Variants of a minibinder against a Bys1 family protein

Target, a Bys1 family protein from Mycosphaerellaceae: MQPTSMLLTLLGLSTYTSASSLQINNYCTDSLWTTLTSPSQPFAEPFEIPSGVANISDISGSGNSLGVTFSKDYYAENTPKLVLGFTSVNGRLWWSLGDISGDPFKGKAFNVTTPDHDGKDVCGDAVGVDGENHNCDEGDFTLTFNPCFE

Starting minibinder, 73 residues: SELLEEVLEEAKKLLEENGINPEKIIKVLEDPFKPEVFPKEDKEVQEEFKKEIIDAVKEAIEQLKKEQEEKNQ

The predicted pose of the binder on its target:
């Protein structure tokens, strides 16, 4: 380790790796379709996550929305969809859940976890839509959506 | 939320002023933002949310007008 790097760390000038990640682990037997939108891009194409596949993205910005459906028809009026909303701003993360036109995971279960390196949820967790607006300091953890985890 | 309702009403007015039926577009805008994920005390973040959505609606309106002009040529 070079002396300059050690000094910066001791003075606290190195930032945390403050990029929180969004992870989706599709434990379901069917494909899931995800639609990731934000205020500046409120229209996005649904993206397929096959059974047994994980998807990982970086989180930034306010008013982000992960829409989750069992079909590519996210924008159809009557499609049941789960929405995980999240905002990363000023070193804090807010997240909450809602369903629209029904709960697509009725009878299947899901949770949201926020594990750090040790597997401890450091920004709360939810089993199903809990009606809470979760928030915490950003840090070295992953906002993790686990559909069909059983 | 009050913020989302305010933004959607402004978007609706813009769409109507430009001769666009707002019904489907308003629902598409509303659904992804129904979970509330904003610091309630931070007006600056809330105003930026409004501005970004309204700007995106304005851009969509301009794109629709451009596509109509190209079809007419």
């Amino acid at each position: 380790m070079q002396p300059t790097s050690m000094l910066l760390t001791l003075l606290g000038l190195s930032t945390y790796t403050s990029a929180s990640s969004l992870q989706i682990n599709n434990y379901c037997t069917d494909s899931l379709w995800t639609t990731l939108t934000s205020p500046s891009q409120p229209f996005a194409e649904p993206f397929e996550i096959p059974s047994g596949v994980a998807n990982i993205s970086d989180i930034s910005g306010s008013g982000n929305s992960l829409g989750v459906t069992f079909s590519k028809d996210y924008y159809a009026e009557n499609t049941p969809k789960l929405v995980l909303g999240f905002t990363s701003v000023n070193g804090r993360l807010w997240w909450s859940l809602g369903d629209i036109s029904g709960d697509p995971f009725k009878g299947k279960a899901f949770n949201v976890t926020t594990p750090d390196h040790d597997g401890k949820d450091v920004c709360g967790d939810a089993v199903g839509v809990d009606g809470e607006n979760h928030n915490c300091d950003e840090g070295d953890f992953t906002l993790t959506f686990n559909p069909c985890f059983e | 939320s009050e913020l989302l309702e305010e933004v959607l009403e402004e978007a609706k007015k813009l769409l109507e002023e430009n001769g666009i039926n707002p019904e489907k577009i308003i629902k598409v805008l509303e659904d992804p933002f129904k979970p509330e994920v904003f610091p309630k005390e931070d007006k600056e973040v809330q105003e930026e949310f409004k501005k970004e959505i309204i700007d995106a609606v304005k851009e969509a309106i301009e794109q629709l007008k451009k596509e109509q002009e190209e079809k007419n040529q």

The site has a strand face, which includes target Val83 to Val89 and Trp94 to Ile100, and several loops, one carrying target Pro39, Pro42 and Phe43. The binder's second and third helices meet this proline-rich loop, while the binder loop joining them lies across the strands. All structures and effects on binding here are computed, not measured.

The first mutant changes binder valine 37 to threonine. In the starting design, the initial baseline, this loop valine rests against target Gly85 to Thr87 and Trp94 to Ser96, and its backbone hydrogen bonds to Thr87. The predicted effect is to weaken binding greatly. No reliable pose emerges. Threonine is close to valine in shape, so the likely cost is burying a hydroxyl where a methyl group sat.

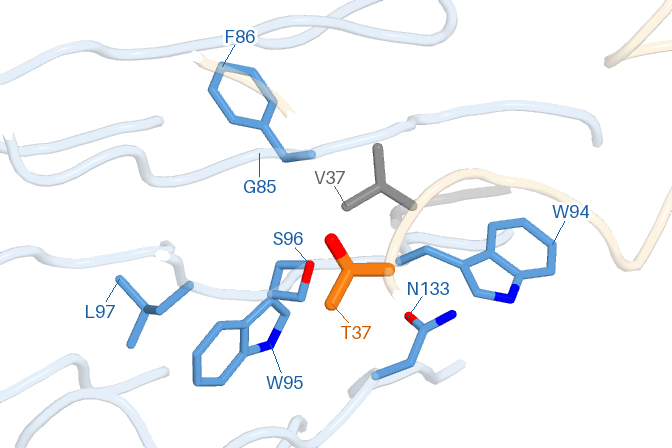
Valine 37 to threonine, overlaid on the earlier pose near target Phe86 and Trp95, with the old side chain gray, the new one orange and target residues blue. The close-ups each come from a single predicted structure, whose polar contacts are dashed; the discussion ignores those that don't recur across predictions.

Next, binder lysine 34, a loop residue touching target Ile100, goes to alanine. Relative to the baseline, the change is predicted to strongly disfavor complex formation. The binder cannot be placed with confidence, perhaps because this version of the loop needs the lysine's long carbon chain for support.

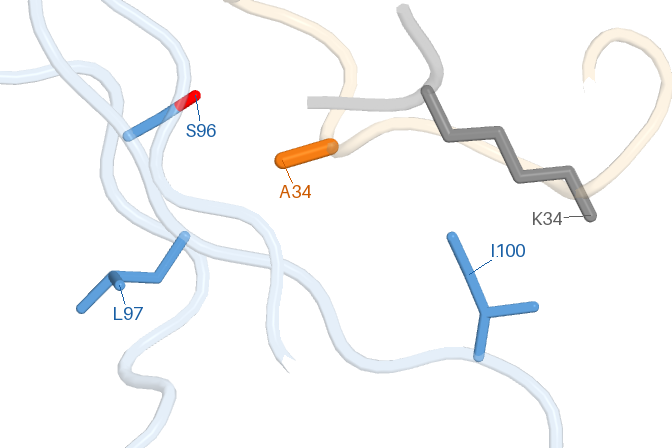
Lysine 34 to alanine, overlaid on the earlier pose near target Ser96, Leu97 and Ile100.

Binder leucine 29, which lies in the second helix against target Pro42 and Phe43, changes to valine. With this change, the complex is expected to be far less stable. Its geometry is uncertain. Valine is shorter and less suited to a helix, and probably fails to reach the two rings.

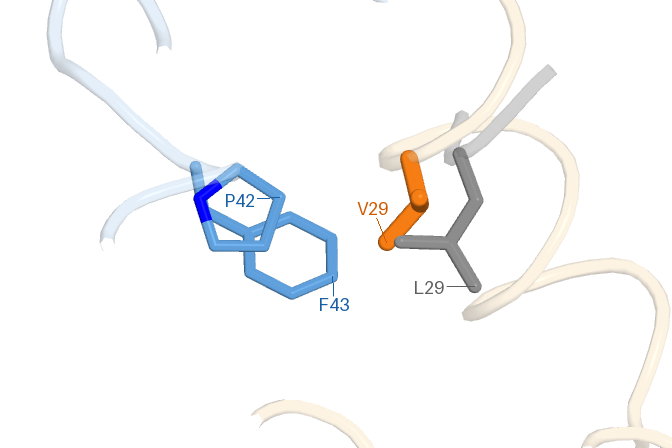
Leucine 29 to valine, overlaid on the earlier pose beside target Pro42 and Phe43.

In the third helix, binder valine 45, which touches target Val89, changes to leucine. What this does to predicted binding is strengthen it, and the mutant becomes the baseline. Leu45 keeps target Val89 and also reaches Ser62, so the extra length seems to fill available space. Elsewhere, binder Phe33 gains target Pro42, while binder Val37 eases away from target Trp94 and Ser96.

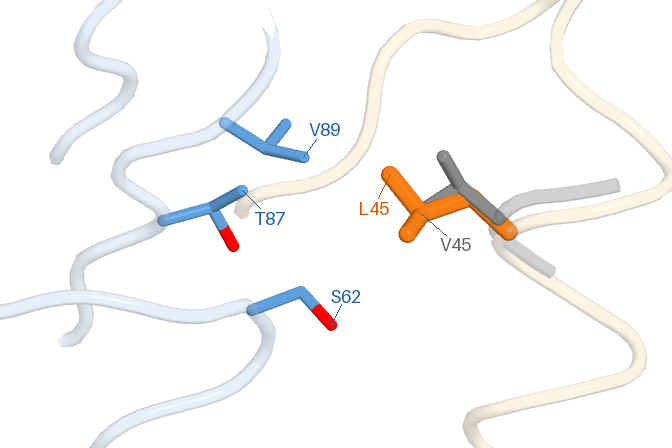
Valine 45 to leucine, with target Ser62, Thr87 and Val89.

Binder alanine 56, further along that helix and against target Pro42, changes to glutamate. Compared with the new baseline, this seems to disfavor the modelled complex heavily. There is no dependable pose, and a plausible reason is that a long, charged side chain has no room so near the target loop.

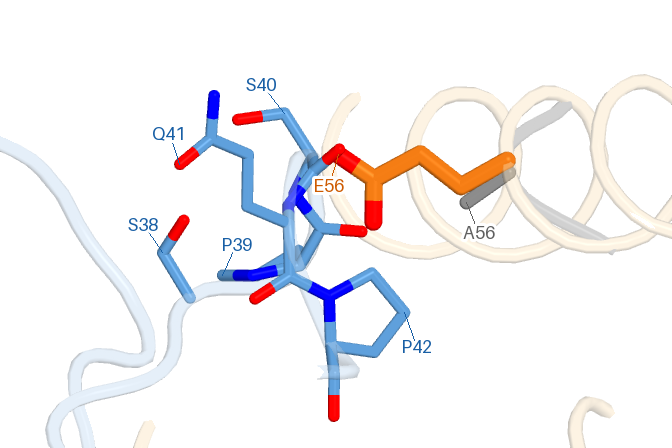
Alanine 56 to glutamate, overlaid on the earlier pose along target Ser38 to Pro42.

Binder lysine 34 to alanine is now tried with Leu45 present, the lysine still touching target Ile100. The resulting complex is predicted to be much less stable. Placement is again doubtful, so Leu45 apparently cannot make up for whatever the lysine supplies.

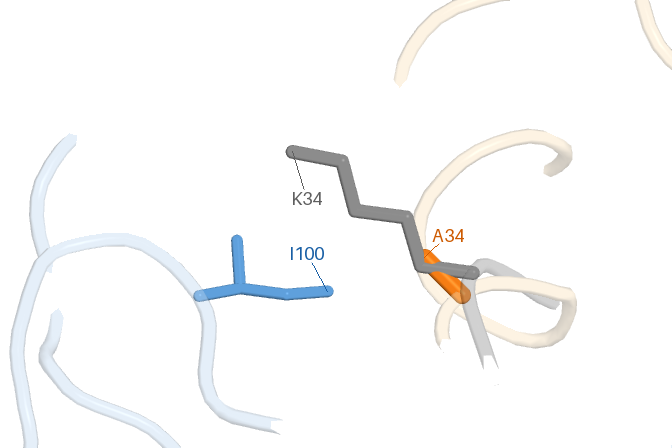
Lysine 34 to alanine, beside target Ile100.

Binder phenylalanine 33, which ends the second helix and covers target Ser38, Pro39 and Pro42, changes to glutamine. The computed effect is a large weakening of binding. No clear arrangement forms. Aromatic rings sit well against prolines, and a flexible polar amide is probably a poor substitute.

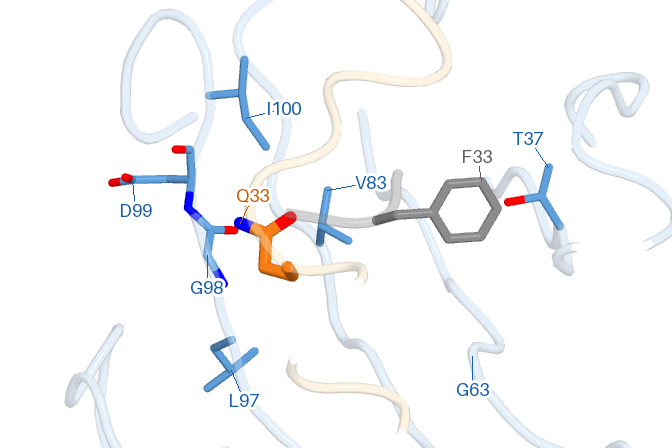
Phenylalanine 33 to glutamine, overlaid on the earlier pose with target Thr37, Gly63, Val83 and Ile100.

At the same spot, another mutant changes binder phenylalanine 33 to leucine. Relative to the baseline, this is predicted to disfavor association, though less severely than glutamine. Leu33 loses the serine and both prolines and only grazes target Gly63, and binder Leu45 loses target Ser62. Hydrophobic character seems to help here without replacing the broad ring.

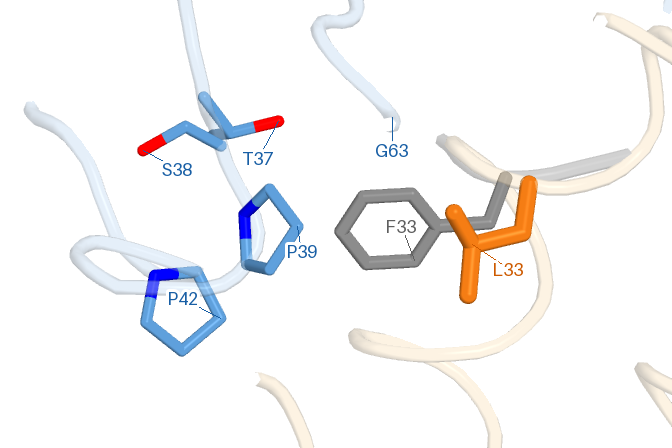
Phenylalanine 33 to leucine, with target Ser38, Pro39, Pro42 and Gly63.

The binder's own proline 39, a loop residue resting on target Trp94, changes to lysine. If the binder takes this change, the complex is expected to be far less stable. The pose is unresolved. Lysine likely gives up both the fit of ring against ring and the stiffness that proline lends the loop.

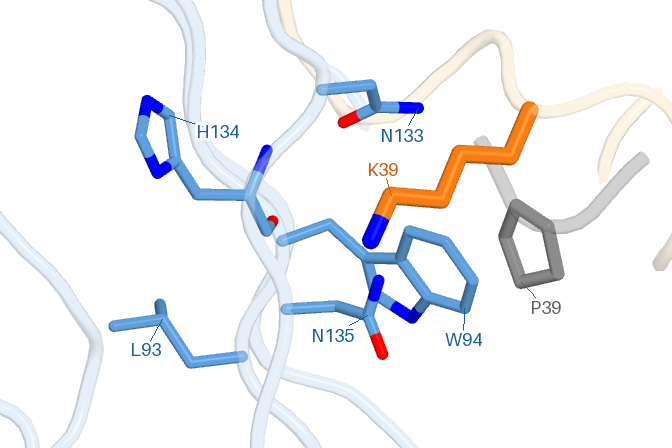
Binder proline 39 to lysine, overlaid on the earlier pose near target Trp94 and Asn133.

Binder proline 32, in the second helix with its backbone hydrogen bonded to target Ser65, changes to arginine. This weakens predicted binding sharply. No trustworthy pose shows why, but arginine may be too bulky for a position so close to the target.

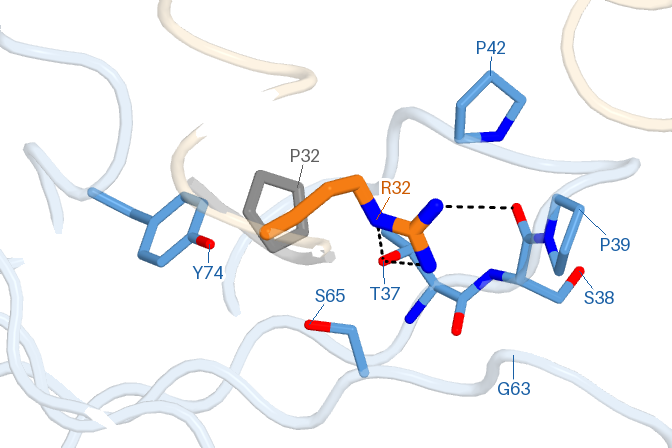
Proline 32 to arginine, with target Pro42, Ser65 and Tyr74.

A double mutant changes binder proline 32 to asparagine and phenylalanine 38 to isoleucine. The proline's backbone bonds to target Ser65, and the phenylalanine, in the loop, lies on target Gly63. Against the baseline, the pair is predicted to favor complex formation, and both changes carry forward.

Asn32 keeps the backbone bond and adds hydrogen bonds to target Tyr74 and the backbone of target Pro42. Ile38 only brushes target Ser62, Gly63 and Thr87. Binder Ile25 gains target Phe43, and binder Lys34 takes over target Val83 and Ser96 from binder Pro35. A short amide plausibly suits these polar partners, but neither change is tested alone, so the gain belongs to the pair.

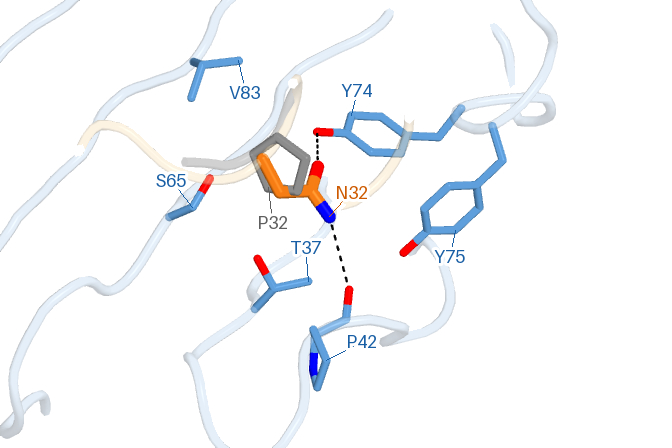
Proline 32 to asparagine, with target Pro42, Ser65 and Tyr74.

Another double mutant changes binder aspartate 31 to tyrosine and alanine 56 to serine. Asp31, in the second helix, forms a salt bridge with target Lys81 and touches Ile100, while Ala56 meets target Pro42. With both changes, the modelled complex is less stable. Tyr31 contacts target Tyr74, Tyr75, Lys81 and Ile100, and Ser56 hydrogen bonds to the target backbone at Pro39 and Ser40. These additions may not repay the lost charge pair or the cost of burying a hydroxyl, although the two effects cannot be separated.

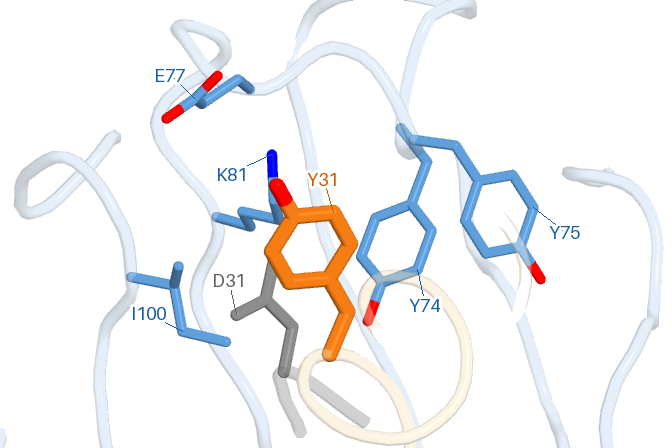
Aspartate 31 to tyrosine, with target Tyr74, Tyr75, Lys81 and Ile100.

Binder aspartate 31, the partner of target Lys81, next changes alone to arginine. What this does to computed binding is weaken it. Arg31 hydrogen bonds to target Ser101 and the backbone of Glu77, but it puts a positive charge beside Lys81. Trading attraction for repulsion probably outweighs the new bonds.

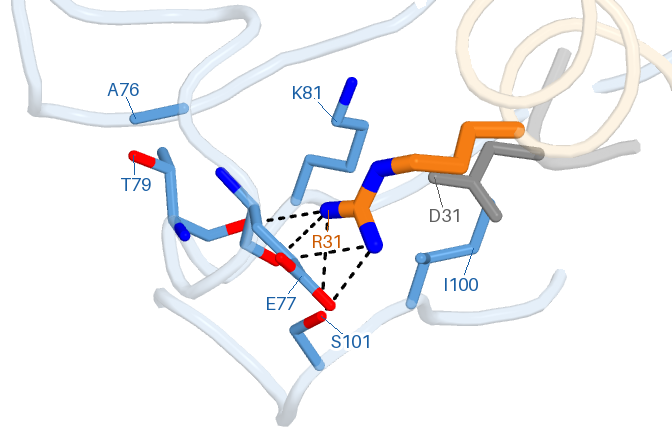
Aspartate 31 to arginine, with target Glu77, Lys81 and Ser101.

Binder glutamate 36, a loop residue against target Asn133, changes to alanine. Predicted complex formation seems about unaffected, and the baseline stays. Ala36 makes only glancing contact with target Gly63, while binder Pro35 gains target Val83 and a backbone hydrogen bond to Ser96. Either the glutamate side chain contributes little or the loop adjusts to compensate.

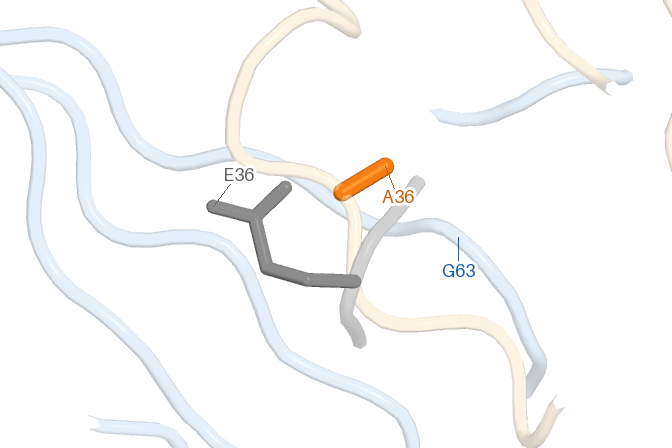
Glutamate 36 to alanine near target Gly63, with the earlier binder overlaid on the new pose.

Binder aspartate 31 to glutamate lengthens the acid that meets target Lys81 and Ile100. The complex is expected to be about as stable as before, and the baseline keeps aspartate. Glu31 preserves both the salt bridge and the Ile100 contact, suggesting that charge matters more here than exact length.

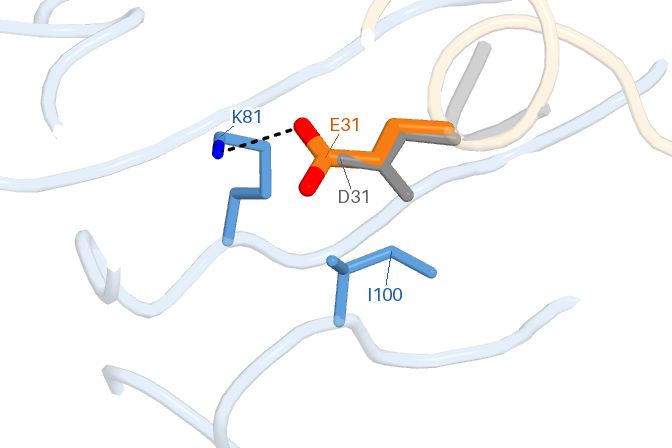
Aspartate 31 to glutamate, with target Lys81 and Ile100.

Binder glutamate 52, in the third helix against target Pro39 and Ser40, changes to isoleucine. The predicted result is much weaker binding. The binder finds no convincing position, and the earlier contacts do not explain so large a loss. A flexible polar side chain may suit this spot better than a branched hydrophobic one.

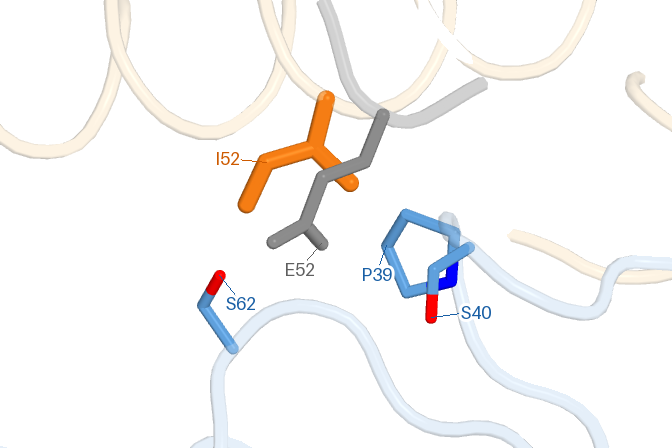
Glutamate 52 to isoleucine, with target Pro39, Ser40 and Ser62.

Binder valine 37 changes to proline. In this baseline the valine contacts target Gly85, Phe86 and Trp94 to Ser96, with its backbone bonded to Thr87. The change is computed to disfavor complex formation strongly. No reliable pose results. Proline lacks an amide hydrogen and restricts the backbone, either of which could upset the loop's fit along the strands.

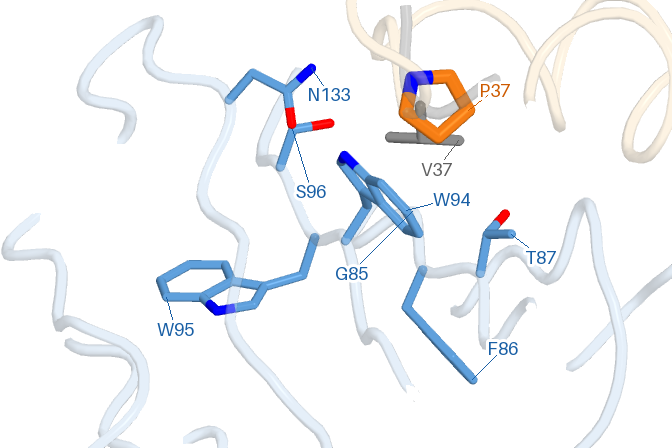
Valine 37 to proline, with target Gly85 to Thr87 and Trp94 to Ser96.

Binder lysine 34 to alanine is tried on the baseline carrying Asn32, Ile38 and Leu45. Here the lysine lies on target Val83, Ser96 and Leu97 and hydrogen bonds to the Leu97 backbone. With alanine, the complex is predicted to be more stable, and this mutant becomes the baseline.

Ala34 scarcely reaches target Ile100, but binder Pro35 settles onto target Val83, Gly85 and Ser96. Removing the lysine may let the proline return to the strands. The same change fared very badly in both designs with Pro32 and Phe38, so its benefit appears to depend on one or both of their replacements.

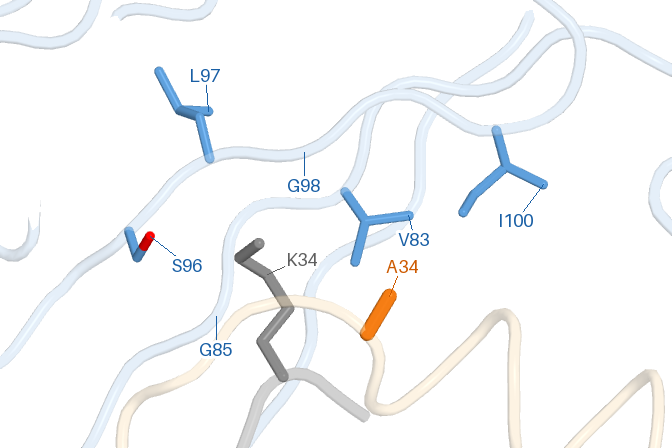
Lysine 34 to alanine, with target Val83, Gly85, Ser96 and Ile100.

A double mutant changes binder valine 28 to leucine and asparagine 32 to histidine. Val28, in the second helix, touches target Phe43 and Tyr75, and Asn32 hydrogen bonds to target Pro42 and Ser65. Together the changes greatly weaken predicted binding. Both new residues keep those contacts, and His32 adds target Tyr74 and Tyr75. However, binder Ile25 and Leu29 lose target Phe43, and the salt bridge to target Lys81 breaks. The added bulk may displace the helix, though neither change can be blamed alone.

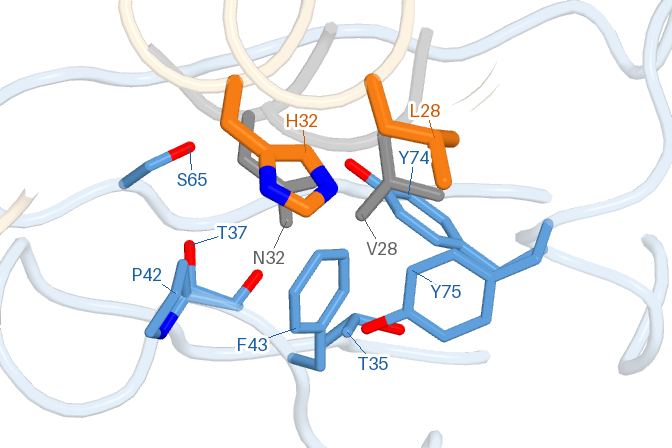
Valine 28 to leucine and asparagine 32 to histidine, with target Pro42, Phe43, Tyr74 and Tyr75.

The best design overall combines proline 32 to asparagine, lysine 34 to alanine, phenylalanine 38 to isoleucine and valine 45 to leucine. Its predicted binding is far better than that of the start, and its interface is modelled with confidence.

Final sequence: SELLEEVLEEAKKLLEENGINPEKIIKVLEDNFAPEVIPKEDKELQEEFKKEIIDAVKEAIEQLKKEQEEKNQ

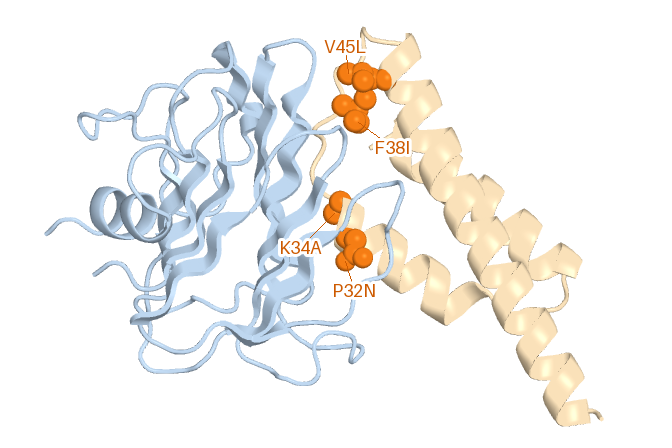
The whole final complex, with the target pale blue, the binder pale orange and side chains that differ from the start as orange spheres.

Against this target, the predictions favor closely fitted nonpolar side chains on two surfaces. At the target's proline-rich loop, they prefer an aromatic ring at binder position 33, the reach of leucine at 29 and a small alanine at 56, with binder Ile25 and Val28 helping to cover target Phe43. On the strands, they prefer valine at binder position 37, its backbone bonded to target Thr87, proline at 39 against target Trp94, and leucine at 45 against target Val89.

Among the binder's polar positions, they favor either acid at 31 to pair with target Lys81, glutamate over isoleucine at 52, and a compact asparagine at 32, tested together with isoleucine at 38. Only alongside that pair is alanine favored at 34, where it seems to let binder Pro35 lie on the strands. Position 36 tolerates alanine.

The predictions argue against polar replacements at binder positions 33 and 37, proline at 37, positive charge at 31 or 39, glutamate at 56 and probably bulky residues at 32. They also caution against judging a change by its own new contacts, since several mutants that add some lose the salt bridge or neighboring packing and rank lower.